Q: The target is a DUF3572 domain-containing protein from Methylocapsa: MENGSSPISRSKSSPLTKEAAESIAIDVLTFIGAERVRLERFMTLSGLTPEGLRAAAEESGFLAAVLDHLAADEPMLLAFAANGGHDPSIVARARERLAPTTDDR
The starting binder is a nanobody, numbered sequentially along its chain: QVQLQESGGGLVQAGGSLRLSCAASGSIYKIIHMGWYRQAPGKQRELVAAITTFDLKHYANSVKGRFTISRDNAANTVYLQMNSLKPEDTAVYYCNVKVQDRGGIINNYWGQGTQVTVSS

Backbone model:
């Protein structure tokens, strides 16, 4: 990995673009929503009702919350990564790109 | 093995409307996501709208209230109704479809893009 890298690529991977991070977050939402048990757990842990889910999805922090949910559940994170052909680190990288502030709670 | 056909783009004056269509065909076991992204000149591709499993819809803040995403499951087709168009909506619009195969693997397909140009 280090060979052939430019001097500025001291890390193992480049930051994601915002578009790529949002796409990853939507992929995670799709993965969670494809199975009822996963969706129900997401809504319960997030304090959402079915009626509130649409409104929550319109909030600026929703996609970040979706990523946080997956990141907190390693078995599901690994299943997501395997299903999508992603390195598991993609979720944390996407979360970092979508984090507008460290003080949002 | 999935092909996407996009249509509906073009030139329109500000305040006008366009409807984009994207039909998926081929070996399709289960579609679990249909969505639209756009890329303006000199900008990165951004999510515009998506329909996920159970028909949960998501819209970018910049298009909420003006754009409506919908799908026809019998035709494996997703639509984007774009109303009250603005010059800043000018971009190439890309259809995105995710298909889950029988082994549970999610395959990601992109359309070739359709140009939408909104003149002031």
């Amino acid at each position: 990995m280090e060979n052939g890298s430019s001097p500025i690529s001291r890390s193992k991977s480049s930051p994601l673009t915002k578009e790529a991070a949002e796409s990853i977050a939507i992929d995670v939402l799709t993965f969670i929503g494809a199975e009822r048990v996963r969706l129900e757990r997401f809504m319960t842990l997030s304090g959402l009702t079915p009626e509130g889910l649409r409104a929550a999805a319109e909030e600026s922090g929703f996609l970040a919350a979706v990523l946080d949910h997956l990141a907190a559940d390693e078995p599901m994170l690994l299943a997501f990564a395997a299903n999508g052909g992603h390195d598991p680190s993609i979720v944390a990288r996407a979360r970092e790109r979508l984090a507008p502030t460290t003080d949002d709670r | 093995q999935v092909q996407l056909q996009e249509s509906g783009g073009g030139l329109v004056q500000a305040g006008g409307s366009l409807r984009l269509s994207c039909a998926a065909s081929g070996s399709i076991y289960k579609i679990i996501h249909m969505g639209w992204y756009r890329q303006a000149p000199g900008k990165q591709r951004e999510l515009v709208a998506a329909i996920t499993t159970f028909d949960l819809k998501h819209y970018a803040n910049s298009v909420k209230g003006r754009f409506t995403i919908s799908r026809d499951n019998a035709a494996n087709t997703v639509y984007l109704q774009m109303n009250s168009l603005k010059p800043e909506d000018t971009a190439v619009y890309y259809c995105n479809v995710k298909v889950q195969d029988r082994g549970g693997i999610i395959n990601n397909y992109w359309g070739q893009g359709t140009q939408v140009t909104v003149s002031s």
What is the site like?

A: It is mostly helical, with hydrophobic target residues such as I26, L29, F31, L39, L53 and L63 among polar ones such as E22, S23, D27, T30 and R54. All structures and binding effects here are computed, not measured.

Q: What does T53Q do in the binder's CDR2 loop?

A: The starting design has no reliable docked position, so its contacts, including those of T53, are unknown. The variant ranks worse. Glutamine is longer and more flexible, but its placement is also too uncertain to explain why.

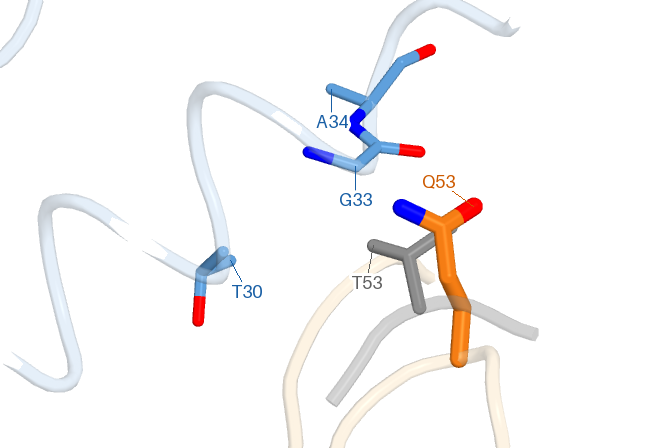
T53Q near target T30, G33 and A34, with the old side chain gray, the new one orange and target residues blue. In every panel, a dashed line is a polar contact in that particular model; a bond that most other predictions lack is treated as absent in the text.

Q: And I106L, in CDR3?

A: It comes out behind the start, which remains the running best. Leucine only moves a branch, so shape may matter here, though no contacts can be assigned.

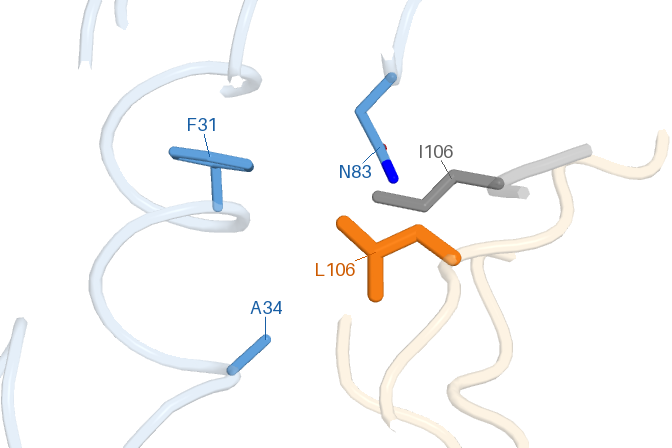
I106L near target F31, A34 and N83.

Q: What about reversing a CDR3 charge with K98D?

A: Predicted affinity decreases. The docking stays uncertain, so no particular charge pair can be blamed.

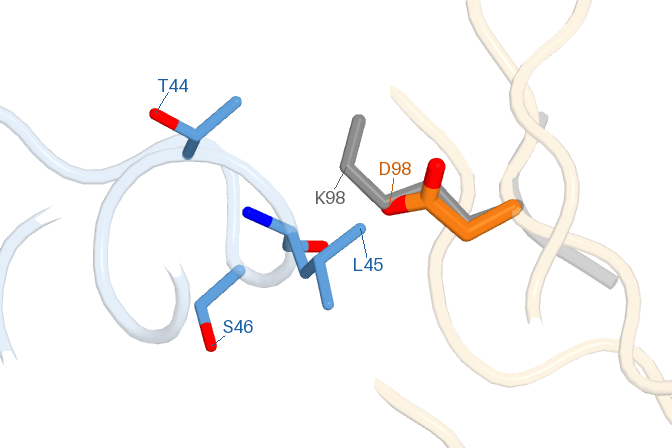
K98D near target T44, L45 and S46, with the old binder overlaid on the new pose.

Q: Suppose T52S and H58R in CDR2 come with I106H?

A: That variant ranks worse. It has no dependable pose, and the three effects cannot be separated.

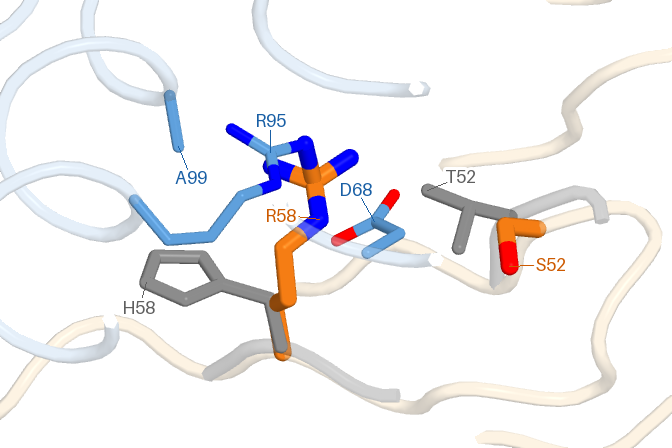
H58R and T52S near target D68, R95 and A99, with the old binder overlaid on the new pose.

Q: How about F54G and L56T in CDR2, plus K98T?

A: The set is predicted to be deleterious. It removes hydrophobic bulk and a positive charge, but the unsettled structure cannot show which matters.

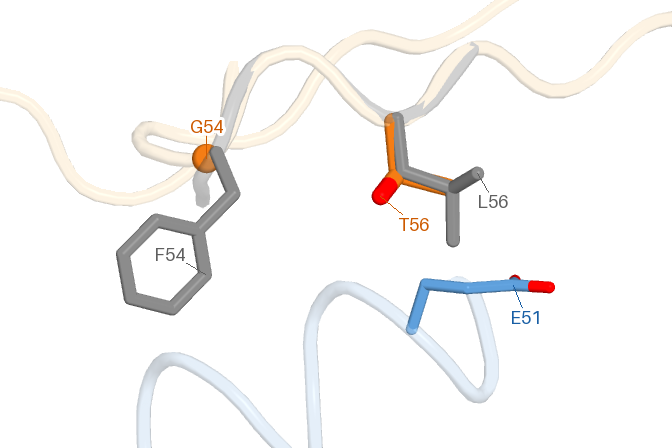
L56T and F54G near target E51, with the old binder overlaid on the new pose.

Q: What if the charge stays positive, with K98R?

A: This also falls behind the start, with no clear placement. Positive charge alone is apparently not enough.

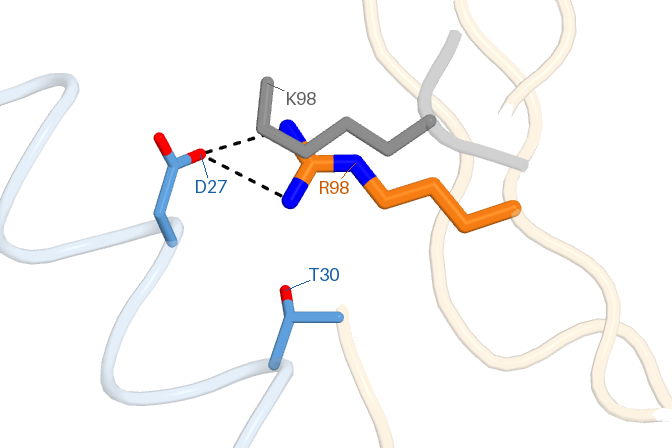
K98R near target D27 and T30.

Q: And the uncharged K98N?

A: It ranks worse, with contacts still unresolved. Since aspartate, arginine and asparagine all trail lysine, its combination of reach, slimness and charge may be what counts.

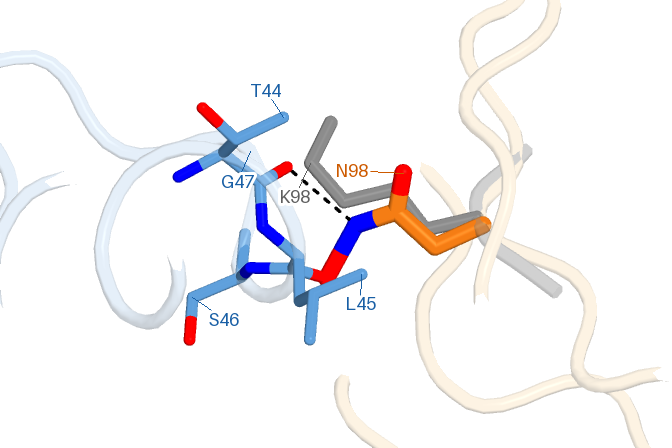
K98N near target T44, L45, S46 and G47, with the old binder overlaid on the new pose.

Q: What happens with I32F and H33W in CDR1, alongside I105M in CDR3?

A: Predicted affinity decreases. Two larger neighboring rings could be hard to accommodate, but without a trustworthy pose that is speculation.

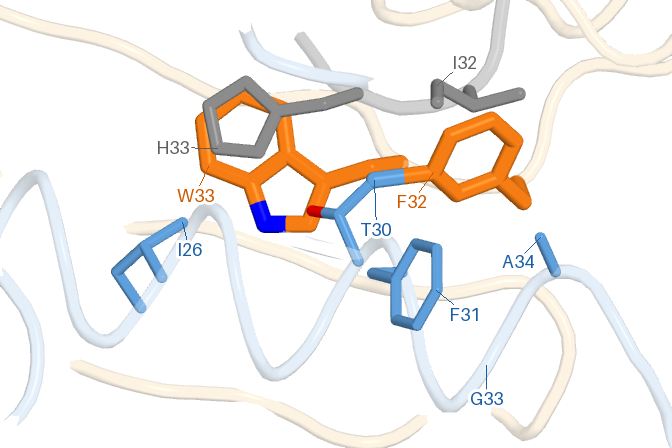
H33W and I32F near target I26, T30, F31, G33 and A34.

Q: How does T52Y fare?

A: It comes out behind. Tyrosine keeps a hydroxyl but holds it much farther out, on a bulky ring; no reliable contacts show whether that is the cause.

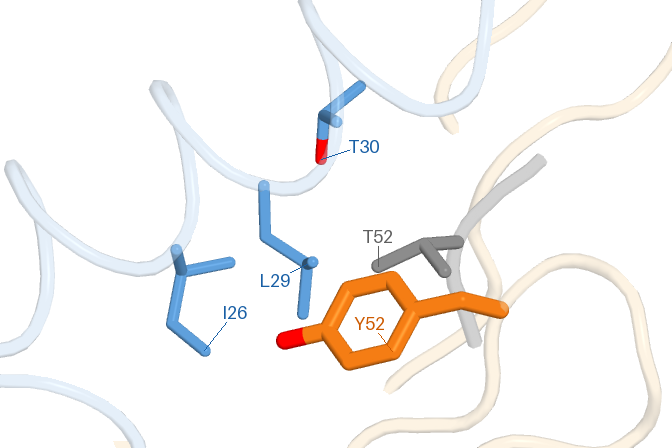
T52Y near target I26, L29 and T30.

Q: And G104Y, in CDR3?

A: The substitution is predicted to be deleterious. The docking is unresolved, though the loop may depend on glycine's backbone freedom.

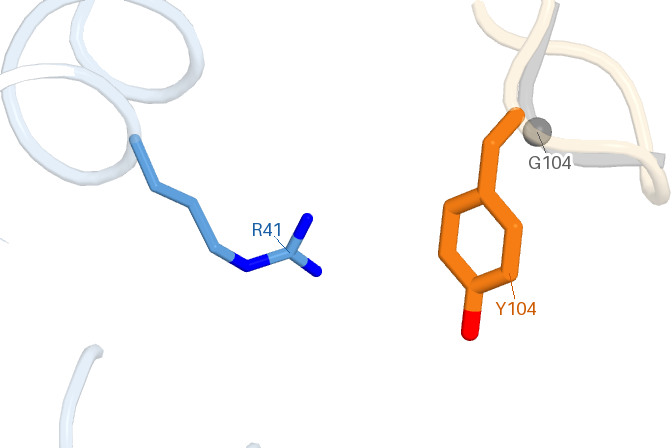
G104Y near target R41, with the old binder overlaid on the new pose.

Q: What does I106M do?

A: It ranks worse. Methionine is hydrophobic but unbranched and flexible, and where it sits remains unclear.

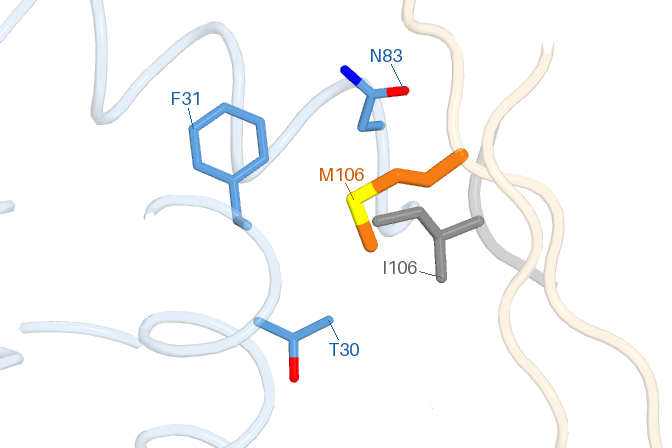
I106M near target T30, F31 and N83.

Q: And the smaller I106V?

A: Predicted affinity decreases, again without a settled pose. Leucine, methionine and valine all trail isoleucine, suggesting that both size and branching matter.

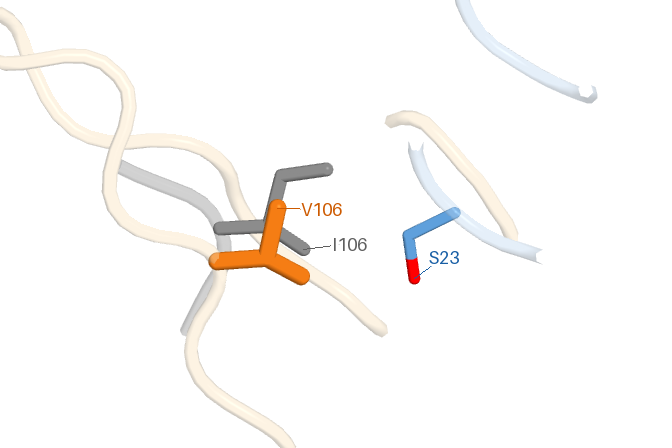
I106V near target S23, with the old binder overlaid on the new pose.

Q: What about the same substitution in CDR1, I32V?

A: I32 has no assignable contacts in the start. The variant ranks better and becomes the running best. The binder now has a well-defined pose, with V32 against target T30 and A34. Those residues are small, so losing one carbon may let the loop sit closer to the helix.

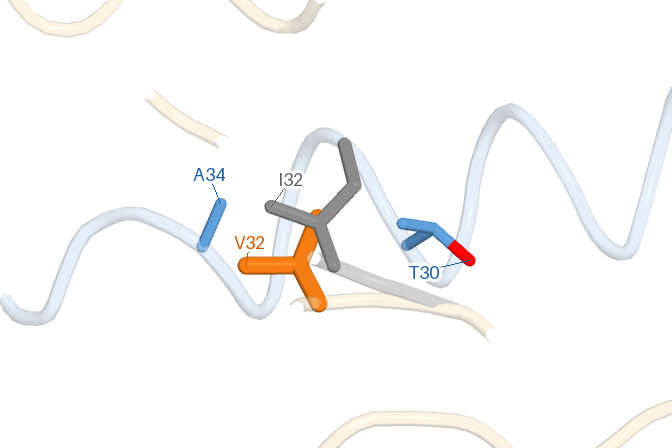
I32V near target T30 and A34.

Q: With V32 carried forward, what does G104E do?

A: G104 only grazes target E35. The variant ranks far worse, and the pose becomes uncertain again. Repulsion from E35 is plausible, but tyrosine is also unfavorable here, so losing glycine's smallness or flexibility may be the shared cause.

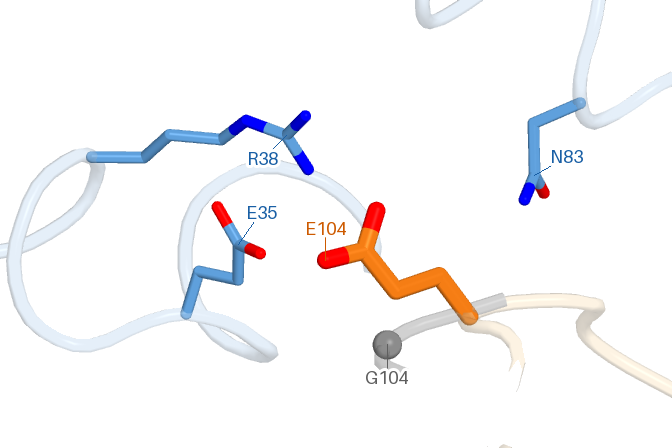
G104E near target E35, R38 and N83.

Q: And F54L, in CDR2?

A: F54 lies against target L29, G33 and L39, and makes a backbone hydrogen bond to target R54. Predicted affinity increases greatly, so L54 joins V32 in the running best.

L54 rests on target L39 and P50, and hydrogen bonds appear elsewhere: binder K30 to the backbone of target A34, binder T52 to target T30, and binder T53 to the backbone of target L29. Leucine probably keeps useful hydrophobic contact while giving its neighbors room to reach the helix. A residue can give up contacts of its own and still improve the predicted interface.

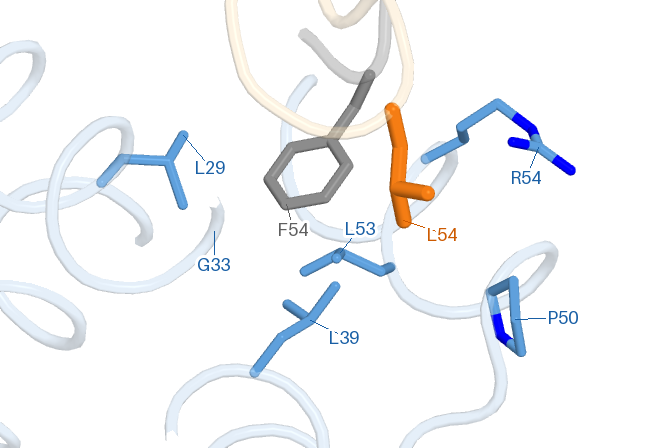
F54L near target L29, G33, L39, P50, L53 and R54.

Q: How does H58K compare?

A: H58 sits against target I26. The variant comes out far behind the running best. K58 still touches I26, reaches target L63 and hydrogen-bonds to the backbone of target A57, so the contacts alone do not explain the drop. One possibility is the cost of stripping water from a charged side chain beside hydrophobic residues.

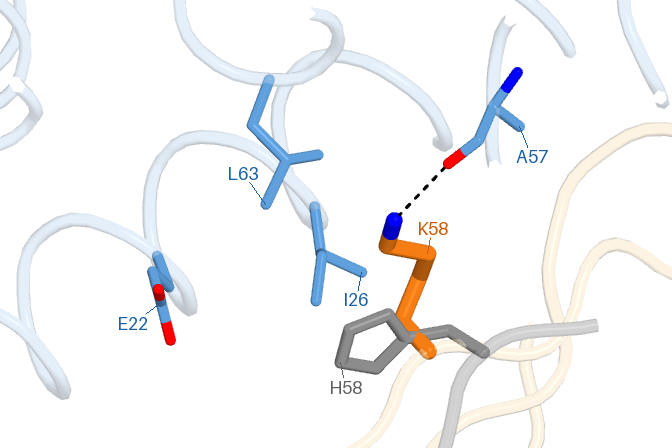
H58K near target E22, I26, A57 and L63.

Q: What about L56I and H58Y together with V99I in CDR3?

A: In the running best, L56 contacts target L53, R54 and A57, H58 contacts target I26, and V99 has no consistent target partner. The variant ranks better, and all three substitutions are carried forward.

I56 keeps its partners and adds target L29. Y58 lies against target E22, I26 and L63 and hydrogen-bonds to E22. Binder L54 also gains target L53, while I99 still makes no lasting contact. Tyrosine plausibly suits this mixed patch, with a ring for the hydrophobic part and a hydroxyl for the acid, but no variant isolates any of the three.

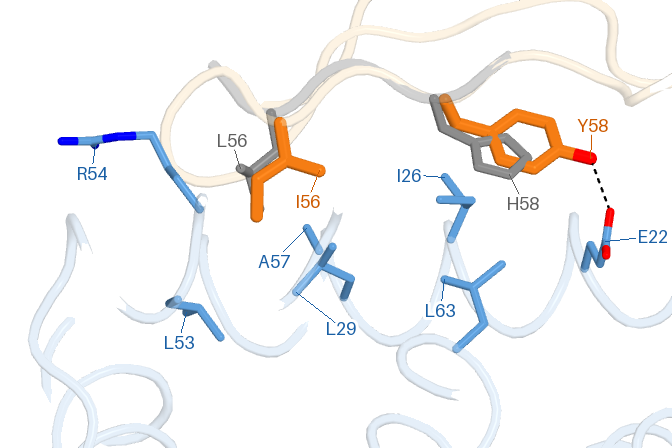
L56I and H58Y near target E22, I26, L29, L53, R54, A57 and L63.

Q: And H33D in CDR1 with T53N and L54I in CDR2?

A: H33 hydrogen-bonds to target T30. T53 bonds to the backbone of target L29 and nestles against L29, G33 and L39, while L54 touches target L39, P50 and L53. Predicted affinity decreases sharply, so the running best stands.

D33 still bonds to T30 and also presses against it. N53, however, has only a hydrogen bond to the backbone of target G33, and I54 retains only L39. Binder T52 loses its bond to T30, and binder I56 loses target R54. CDR2 appears to loosen as a unit, though the blame cannot be assigned to one substitution.

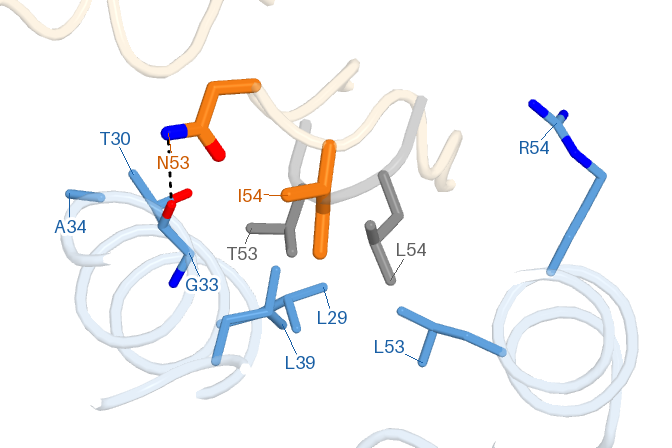
L54I and T53N near target L29, T30, G33, A34, L39, L53 and R54.

Q: Which design is best overall?

A: The one carrying I32V, F54L, L56I, H58Y and V99I. It ranks far better than the start, and its interface is predicted with confidence. Its sequence is: QVQLQESGGGLVQAGGSLRLSCAASGSIYKIVHMGWYRQAPGKQRELVAAITTLDIKYYANSVKGRFTISRDNAANTVYLQMNSLKPEDTAVYYCNVKIQDRGGIINNYWGQGTQVTVSS

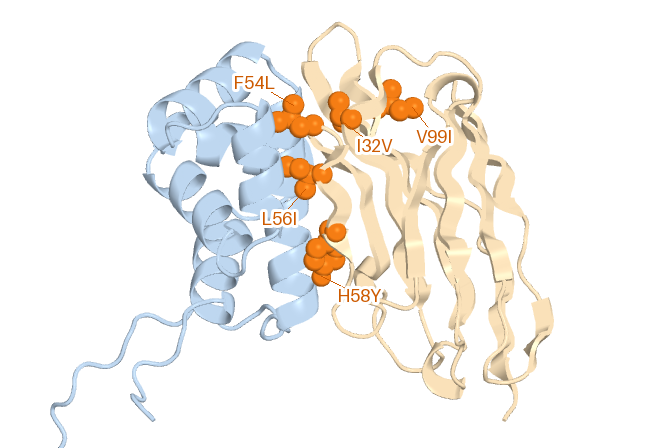
The final complex, with the target pale blue, the binder pale orange and side chains that differ from the start as orange spheres.

Q: So what does this target want from a binder?

A: The predictions favor a close fit along the target stretch from E22 to E35. In CDR1, that means a compact valine at 32, with K30 and H33 supplying hydrogen bonds. In CDR2, they favor small polar threonines at 52 and 53, and leucine over phenylalanine at 54. The best design also has an aliphatic side chain at 56 and tyrosine at 58, although those choices are supported only as a group with I99.

In CDR3, they favor keeping lysine at 98, which forms a salt bridge with target D27 in the final model, glycine at 104, and isoleucine at 106, which rests on target F31 and A34. Binder Q100 hydrogen-bonds to target E35 and the A34 backbone. The framework contributes too, with Y37 bonding to target S23 and L47 touching target S23 and I26, though these three binder positions are never varied.

The predictions disfavor lysine at 58, tyrosine at 52, tyrosine or glutamate at 104, and combinations that loosen CDR2. Even conservative substitutions at 98 and 106 rank worse in the starting design, so exact side-chain shape appears to matter alongside chemical class.